# Mutational analysis of a nanobody designed against a NIPSNAP family protein

A glutamate at the end of a helix, set beside a stretch of aromatic and aliphatic side chains, marked the site studied on the target, a NIPSNAP family containing protein from Actinomycetes. All structures, and all verdicts on whether a mutation strengthened, weakened or maintained binding, came from computation rather than experiment.

Target sequence: MLYEVREYMVIPGRLSTVIELFNEVTLGLFAKHEMDLVHIGRTWIGQESLNELVYTMRFNDLAEMESKWTAFLQDPEWIAAITAKEADGPLYQSIRRRLLDPGPFDVKAG

Starting nanobody (VHH): QVQLVESGGGLVQAEGSLRLSCLVSGDILSIFLMGWYRQAPGKQREFVARISNDDRIYYADSVRGRFTISKDNSKKTLYLQMGSLQPEDTAVYYCRLDSFGLYWGQGTQVTVSS

Computed backbone of the complex, before any changes:
């Protein structure tokens, strides 16, 4: 099992468009491709507050992560949505990724 | 460790042509979208053209019919053939690669003189 944390640095003025993209398209495509979204949020307080979106995906292993992201990123619905949303310019300055091994921590079931 | 290196920019007269190249180097497993963006002085970066892994091509209206995007997968290179260039096309042109993450090049200057 692994977790992928994705940190999207949004270009100033484009955050509302990114939120629309996620709500209208991206979250539905996560469900379509059986991608397990653990949490999602906009950075409220922090260095990149109000310009950063952070979310975590859970995968069984690296092969599943690559297979499901590949299916998502090749989906015609995704390509059409991102092309439309970026018609007036790019949405993201950068995307940072971290792949986390959940061990060696003994987190109690809650 | 992924690097995008643009080349082919320069000074050209109006109605001229240039061909931009973007060489992808480093260890990248998959490329899903590649594209060109541009940024004129004092303006926001704007979309120019995009090509998907299955060769679907999209152009901004301002360049349709004048610019052609293409790729050569064996050379890991993205191209932008720019024709009928006008002073309004003057900008820094950036290559972007969409994989599991997102990567930008450092840009190449294109200057179109009247």
């Amino acid at each position: 099992m692994l977790y992928e944390v994705r940190e999207y640095m949004v270009i100033p003025g484009r955050l509302s468009t990114v939120i629309e993209l996620f709500n209208e398209v991206t979250l539905g495509l996560f469900a379509k491709h059986e991608m397990d979204l653990v949490h999602i949020g906009r950075t409220w307080i922090g260095q990149e507050s109000l310009n950063e979106l952070v979310y975590t995906m859970r995968f069984n292993d690296l092969a599943e992560m690559e297979s499901k992201w590949t299916a998502f990123l090749q989906d015609p619905e995704w390509i059409a949505a991102i092309t439309a949303k970026e018609a007036d310019g790019p949405l993201y300055q950068s995307i940072r990724r971290r792949l986390l091994d959940p061990g060696p921590f003994d987190v109690k079931a809650g | 460790q992924v690097q995008l290196v643009e080349s082919g920019g320069g000074l050209v007269q109006a109605e001229g042509s240039l061909r931009l190249s973007c060489l992808v180097s480093g260890d990248i497993l998959s490329i899903f979208l590649m594209g060109w963006y541009r940024q004129a002085p004092g303006k926001q970066r704007e979309f120019v053209a995009r090509i998907s892994n299955d060769d679907r091509i999209y152009y901004a209206d301002s360049v349709r019919g004048r610019f052609t995007i293409s790729k050569d997968n064996s050379k890991k290179t993205l191209y932008l053939q720019m024709g009928s260039l006008q002073p309004e096309d003057t900008a820094v042109y950036y290559c972007r690669l969409d994989s599991f993450g997102l990567y930008w090049g450092q840009g190449t200057q294109v200057t179109v003189s009247s």

Residues were numbered sequentially along each chain, not by an antibody scheme. In the starting model that glutamate, target Glu86, formed salt bridges with binder Arg50 and Arg96 and a hydrogen bond with binder Tyr37. The framework and all three binding loops (CDR1 to CDR3) contacted the target. Each variant was made by mutating the running best nanobody.

## Asp98Tyr

Binder Asp98, in CDR3, had no stable contact with the target. The tyrosine variant outperformed the starting design in silico and became the running best. Its ring lay against target Trp78 and Ile82, and it hydrogen-bonded to target Glu86. Tyrosine probably suited this spot by covering nonpolar surface while offering the glutamate a donor instead of a like charge.

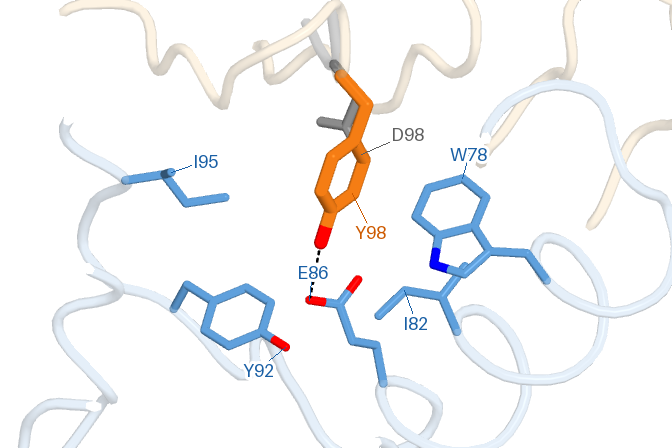
Asp98Tyr, with the old side chain in gray, the new in orange, and target residues including Trp78, Ile82 and Glu86 in blue. These views use one predicted model apiece and draw its polar contacts as dashes; some don't hold up in repeat predictions, and the text doesn't count them.

## Arg56Tyr/Tyr58His/Tyr98Ala

In CDR2, Arg56 grazed target Pro76 and Tyr58 rested on target Thr83, while Tyr98 held the contacts just described. The triple variant ranked far lower and could not be placed reliably on the target. Removal of the Tyr98 ring was a plausible cause, although it was not tested separately.

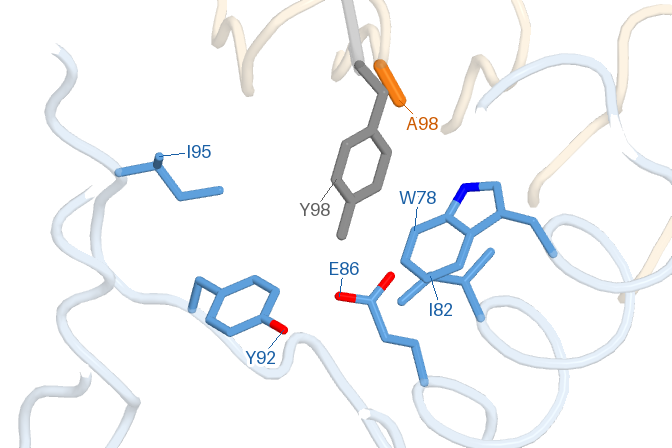
Tyr98Ala beside target Trp78, Ile82 and Glu86.

## Phe32Asn

Phe32 in CDR1 covered target Thr70, Leu73 and Gln74. Asparagine was predicted to be very harmful. It reached only Leu73, suggesting that a small polar side chain could not span this helical surface as the ring had.

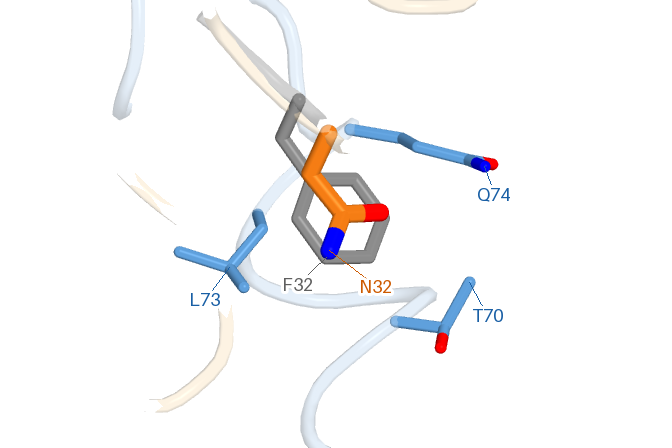
Phe32Asn with target Thr70, Leu73 and Gln74.

## Arg56Leu/Leu102Pro

Arg56 lay at the fringe near target Pro76, whereas Leu102 in CDR3 sat against target Tyr92, Ser94 and Ile95. Predicted affinity was much lower with both replaced, and no dependable complex emerged. Proline may have distorted CDR3 as well as removing leucine's contacts, but the mutations were not separated.

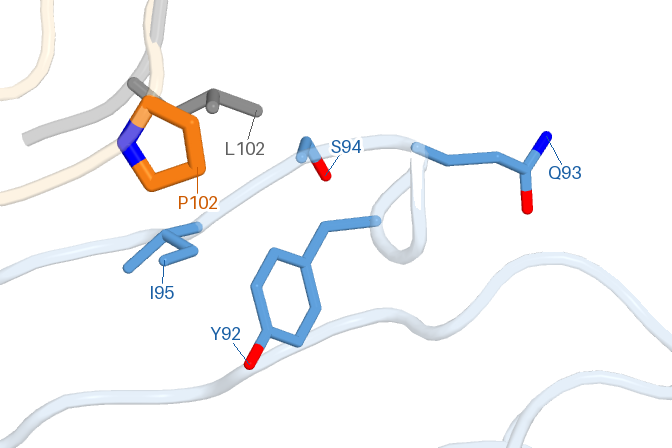
Leu102Pro alongside target Tyr92 to Ile95.

## Phe100Thr

Phe100 in CDR3 nestled against target Glu66, Trp69 and Leu73, and its backbone hydrogen-bonded to target Arg6 and Arg97. The threonine variant underperformed severely in silico. Its binding mode was uncertain, but a short, branched side chain probably could not fill the space left by the ring.

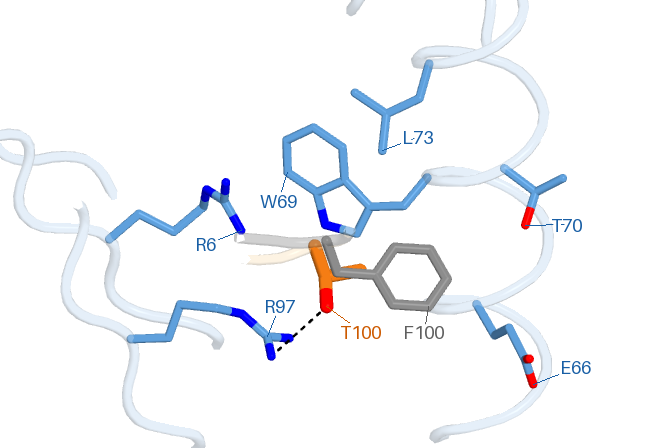
Phe100Thr among target Arg6, Glu66, Trp69 and Leu73.

## Arg56Lys

Arg56, in marginal contact with target Pro76, was exchanged for lysine. The mutation was predicted to be harmless but offered no gain and was not kept. Lysine found no lasting partner, as might be expected at the edge of an interface.

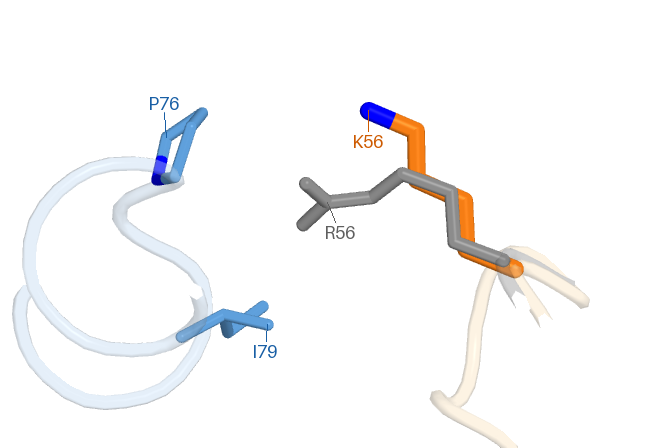
Arg56Lys near target Pro76 and Ile79.

## Ser52Val

Ser52 in CDR2 touched target Ile79. Valine ranked higher and was carried forward. It met the same isoleucine, presumably as a better nonpolar match than a hydroxyl. Binder Arg45 gained contact with target Pro90, while binder Arg50 lost its salt bridge to target Glu86 and traded its hydrogen bond to target Thr83 for simple packing.

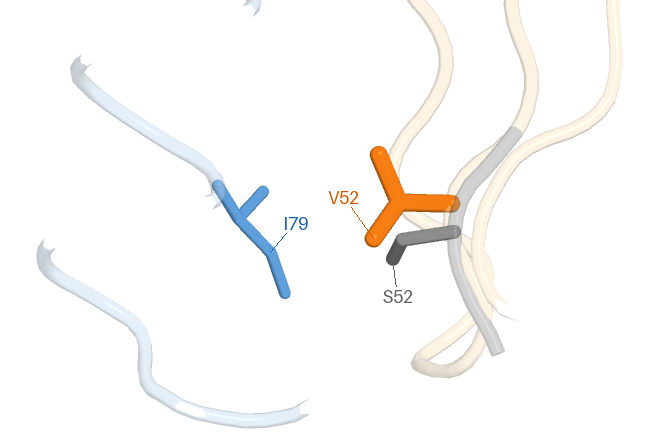
Ser52Val next to target Ile79.

## Leu33Tyr

Leu33 in CDR1 leaned on target Trp78. With tyrosine there, predicted affinity fell sharply. The model gave no trustworthy arrangement of the two proteins, so crowding by the larger ring remained a conjecture.

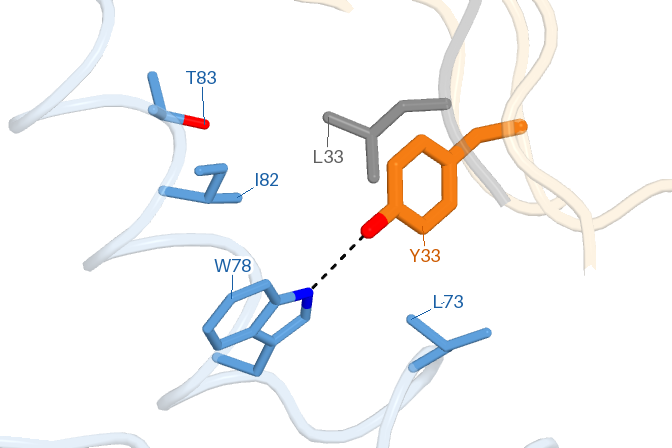
Leu33Tyr with target Leu73, Trp78, Ile82 and Thr83.

## Tyr98Asp/Ser99Asp

Tyr98 engaged target Trp78, Ile82 and Glu86, and its CDR3 neighbor Ser99 brushed target Leu73. The double aspartate ranked far below the running best. Asp98 only skimmed target Leu73, and Asp99 made no stable contact. The result agreed with the earlier advantage of tyrosine over aspartate, and added negative charge near target Glu86 may have contributed.

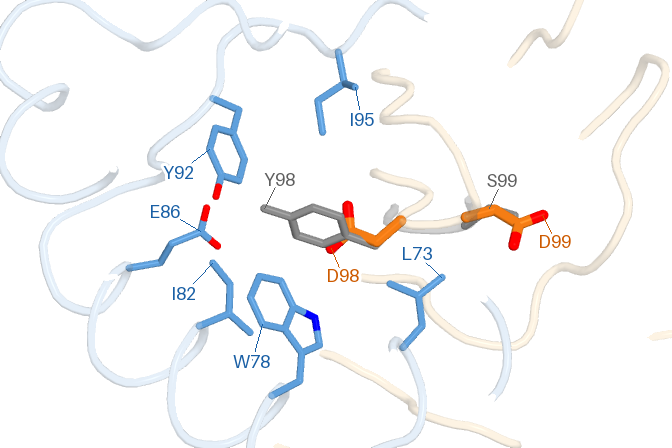
Tyr98Asp/Ser99Asp facing target Leu73, Trp78, Ile82 and Glu86.

## Arg50Lys/Arg56Val/Phe100Glu

Arg50 in CDR2 lay on target Thr83, Arg56 had no regular partner, and Phe100 contacted target Glu66, Trp69 and Leu73. The combination underperformed in silico. Glu100 kept the backbone hydrogen bond to target Arg6 but left the ring's partners for target Arg97. Lys50 made only light contact, and binder Phe32 lost target Thr70 and Leu73. Attraction to Arg97, or new contacts of binder Tyr98 with target Tyr92 and Ile95, may have softened the loss.

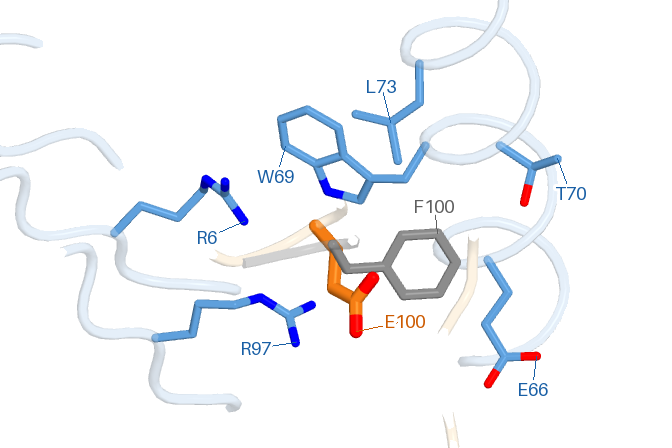
Phe100Glu with target Arg6, Glu66, Trp69, Leu73 and Arg97.

## Phe100Gln

Phe100, seated against target Glu66, Trp69 and Leu73, was next mutated alone. Glutamine was predicted to be strongly harmful. It retained the backbone bond to target Arg6 and contact with Trp69 but lost Glu66 and Leu73, and binder Tyr98 lost its hydrogen bond to target Glu86. The backbone bond apparently could not compensate for the missing ring.

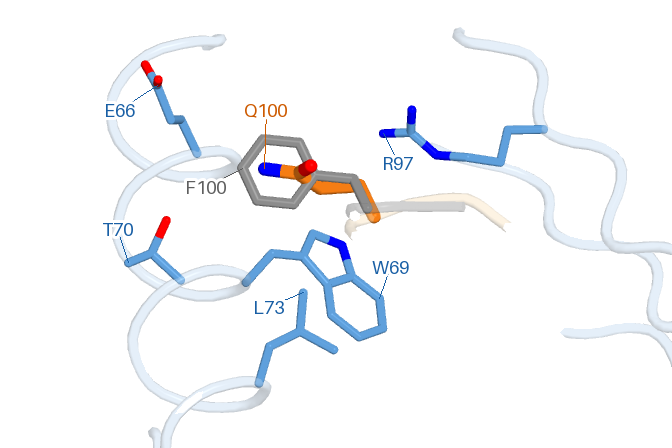
Phe100Gln beside target Glu66, Trp69 and Leu73.

## Leu29Val

Leu29 in CDR1 made glancing contact with target Glu66. Shortening it to valine left the ranking essentially unchanged, and the running best stood. Valine touched the glutamate just as lightly, so little seemed to depend on the extra carbon.

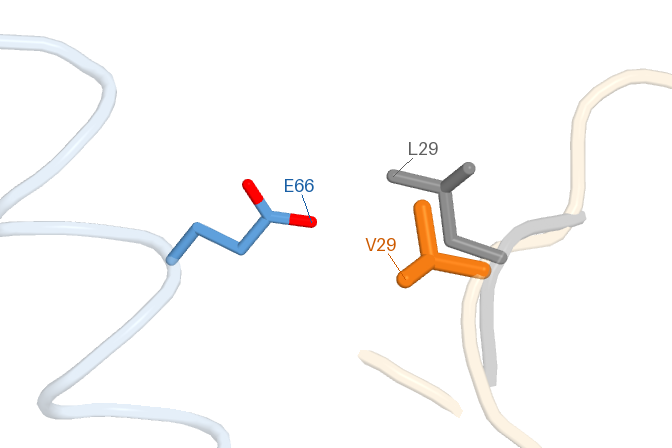
Leu29Val near target Glu66.

## Tyr98Asn/Ser99Trp

Tyr98 bridged target Trp78, Ile82 and Glu86, while Ser99 just reached target Leu73. Replacing both gave a far lower predicted affinity and an unresolved binding mode. An aromatic residue at position 99 evidently did not make up for one lost at 98, and its bulk may have added a penalty.

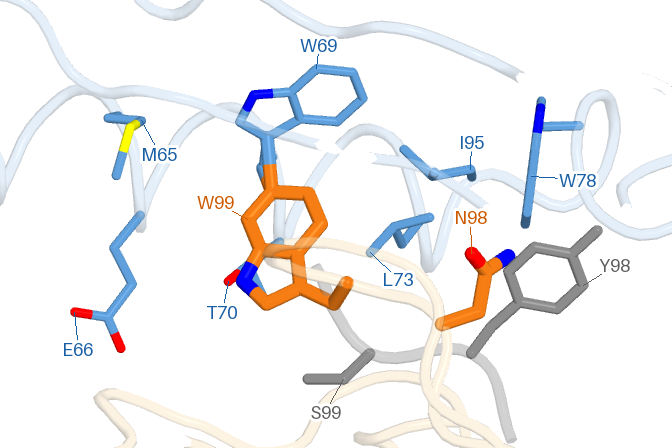
Tyr98Asn/Ser99Trp amid target Trp69, Leu73 and Trp78.

## Tyr58Gln/Leu102Met

Tyr58 contacted target Thr83, and Leu102 lay along target Tyr92, Ser94 and Ile95. This pair was predicted to be helpful, and both mutations were retained. Gln58 scarcely reached Thr83, while Met102 kept all of leucine's partners. Flexible methionine may have fitted the target strand more closely, but the contacts did not reveal which mutation mattered.

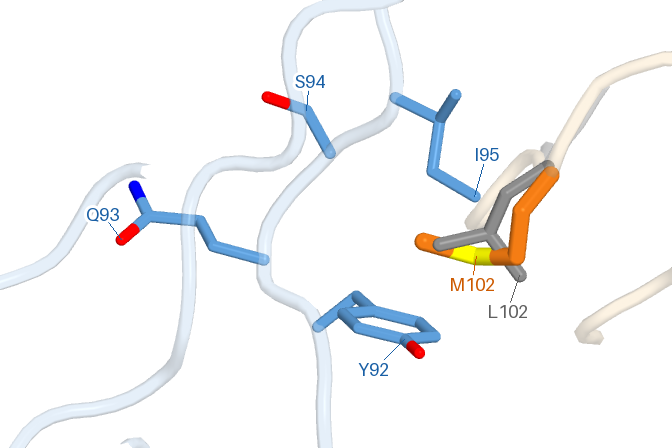
Leu102Met alongside target Tyr92 to Ile95.

## Leu29Val on the Gln58/Met102 background

Leu29, still just within reach of target Glu66, was again changed to valine. The variant ranked about level with the running best and was not adopted. The faint contact persisted, again suggesting that either aliphatic residue would serve.

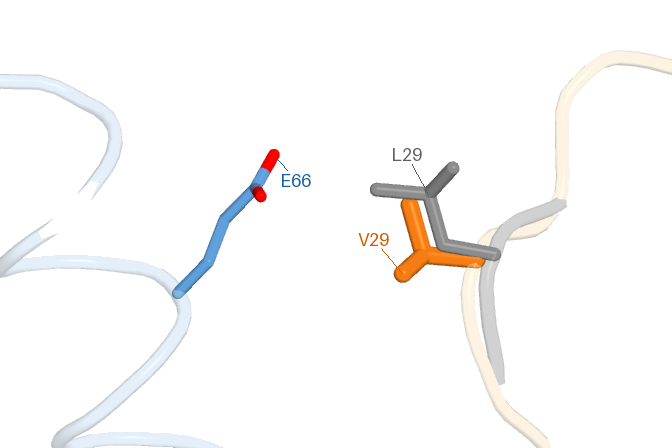
Leu29Val and target Glu66.

## Tyr98Arg

Tyr98 lay against target Trp78 and Ile82 and hydrogen-bonded to target Glu86. Arginine underperformed by a wide margin in silico. It kept contact with Trp78 but formed no salt bridge with Glu86, instead approaching target Arg6. Repulsion between these positive charges probably compounded the loss of the ring.

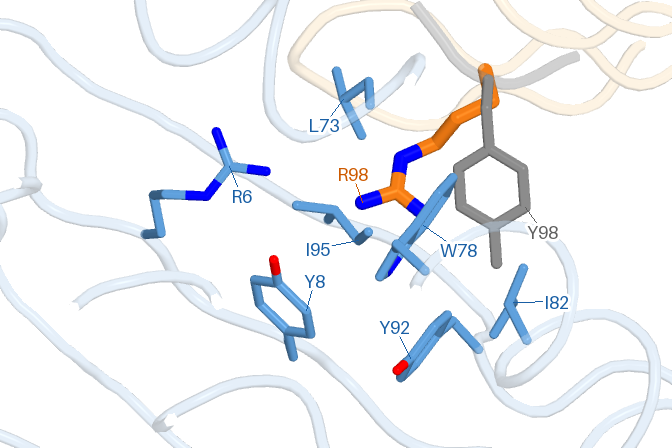
Tyr98Arg among target Arg6, Trp78 and Ile82.

## Ser30Gly/Asn53Ser/Ile57Thr

Ser30 in CDR1 and Ile57 in CDR2 had no persistent target contacts, and Asn53 in CDR2 only grazed target Leu73, Gln74 and Ile79. Predicted affinity was higher for the triple variant, which became the running best. None of the new residues steadily touched the target. Elsewhere, binder Leu33 gained target Thr83, binder Tyr37 gained target Gly89, and binder Arg50 hydrogen-bonded to the backbone of target Glu86. The benefit was probably indirect, perhaps through loop positioning, and could not be assigned to one mutation.

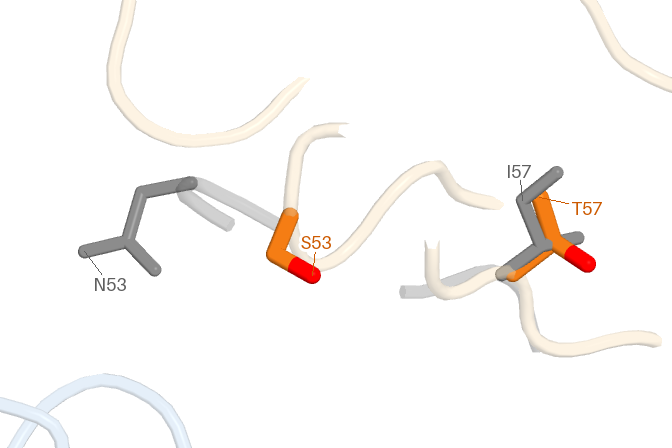
Asn53Ser/Ile57Thr, with the previous binder superimposed on the new pose and no target residue near enough to show.

## Arg50His/Ser99Val

Arg50 contacted target Thr83 and the Glu86 backbone, and Ser99 lightly touched target Leu73. The variant ranked much lower and had no well-defined position on the target. Histidine may have lacked arginine's reach, or valine may have strained CDR3.

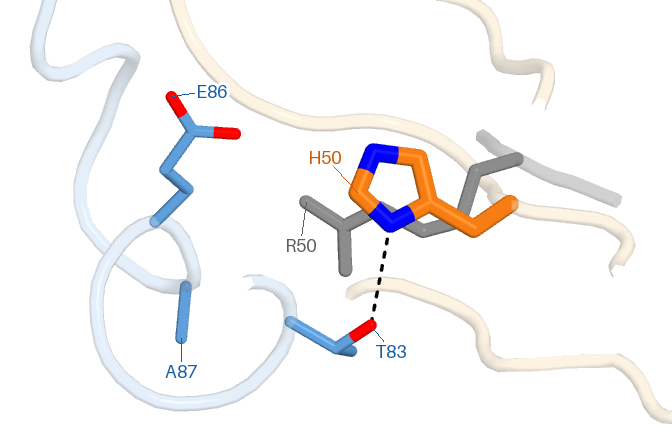
Arg50His with target Thr83, Glu86 and Ala87.

## Arg96Gln/Tyr98Asn/Met102Gln

In CDR3, Arg96 formed a salt bridge with target Glu86, Tyr98 met target Trp78, Ile82, Glu86 and Tyr92, and Met102 covered target Tyr92, Ser94 and Ile95. Converting all three to amides was predicted to be highly damaging. No reliable complex was obtained, plausibly because a charge pair and much nonpolar surface were removed together.

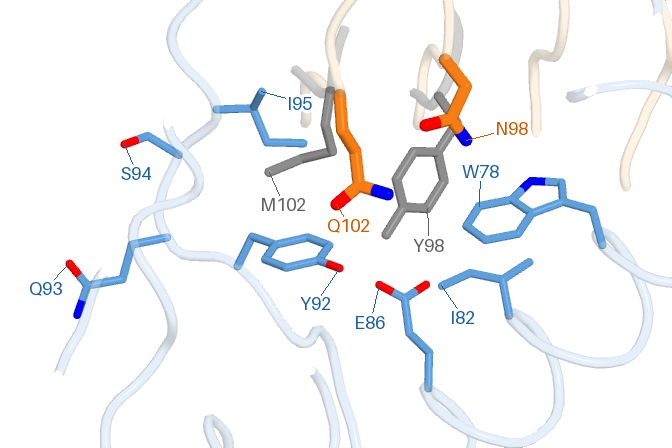
Tyr98Asn/Met102Gln facing target Trp78, Glu86, Tyr92 and Ile95.

## The best design and the preferences of the site

The best design carried Ser30Gly/Ser52Val/Asn53Ser/Ile57Thr/Tyr58Gln/Asp98Tyr/Leu102Met. It ranked far above the starting nanobody, and its interface was modelled with confidence.

Final sequence: QVQLVESGGGLVQAEGSLRLSCLVSGDILGIFLMGWYRQAPGKQREFVARIVSDDRTQYADSVRGRFTISKDNSKKTLYLQMGSLQPEDTAVYYCRLYSFGMYWGQGTQVTVSS

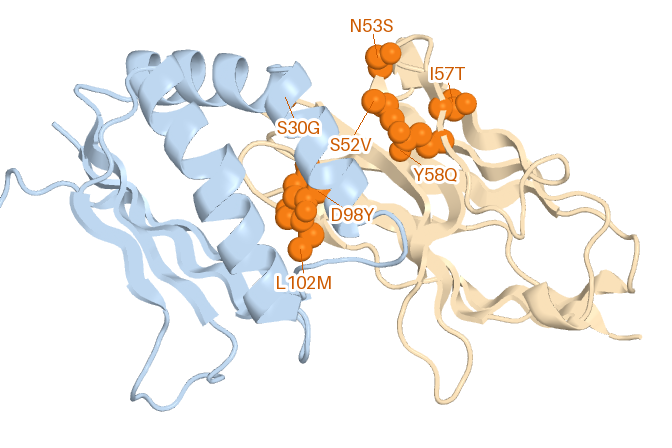
The final complex, with the target in pale blue, the binder in pale orange and side chains that differ from the start as orange spheres.

The predictions favored an interface carried by three aromatic binder residues: Phe32 across target Thr70, Leu73 and Gln74; Phe100 against target Glu66, Trp69 and Leu73; and Tyr98, which combined nonpolar contact at target Trp78 and Ile82 with a hydrogen bond to target Glu86. Around these, they favored valine at position 52 facing target Ile79, leucine over tyrosine at 33, and a nonpolar chain such as methionine at 102. Binder Arg50 and Arg96 supplied polar partners for target Glu86, although neither was mutated alone. The framework contacts of binder Tyr37, Arg45, Phe47 and Trp104 went untested.

Conservative changes at peripheral positions 29 and 56 were predicted to matter little. The predictions disfavored exchanging any of the three rings for a nonaromatic polar or charged side chain, including placing a positive charge near target Arg6, and a variant with proline at 102 also fared poorly.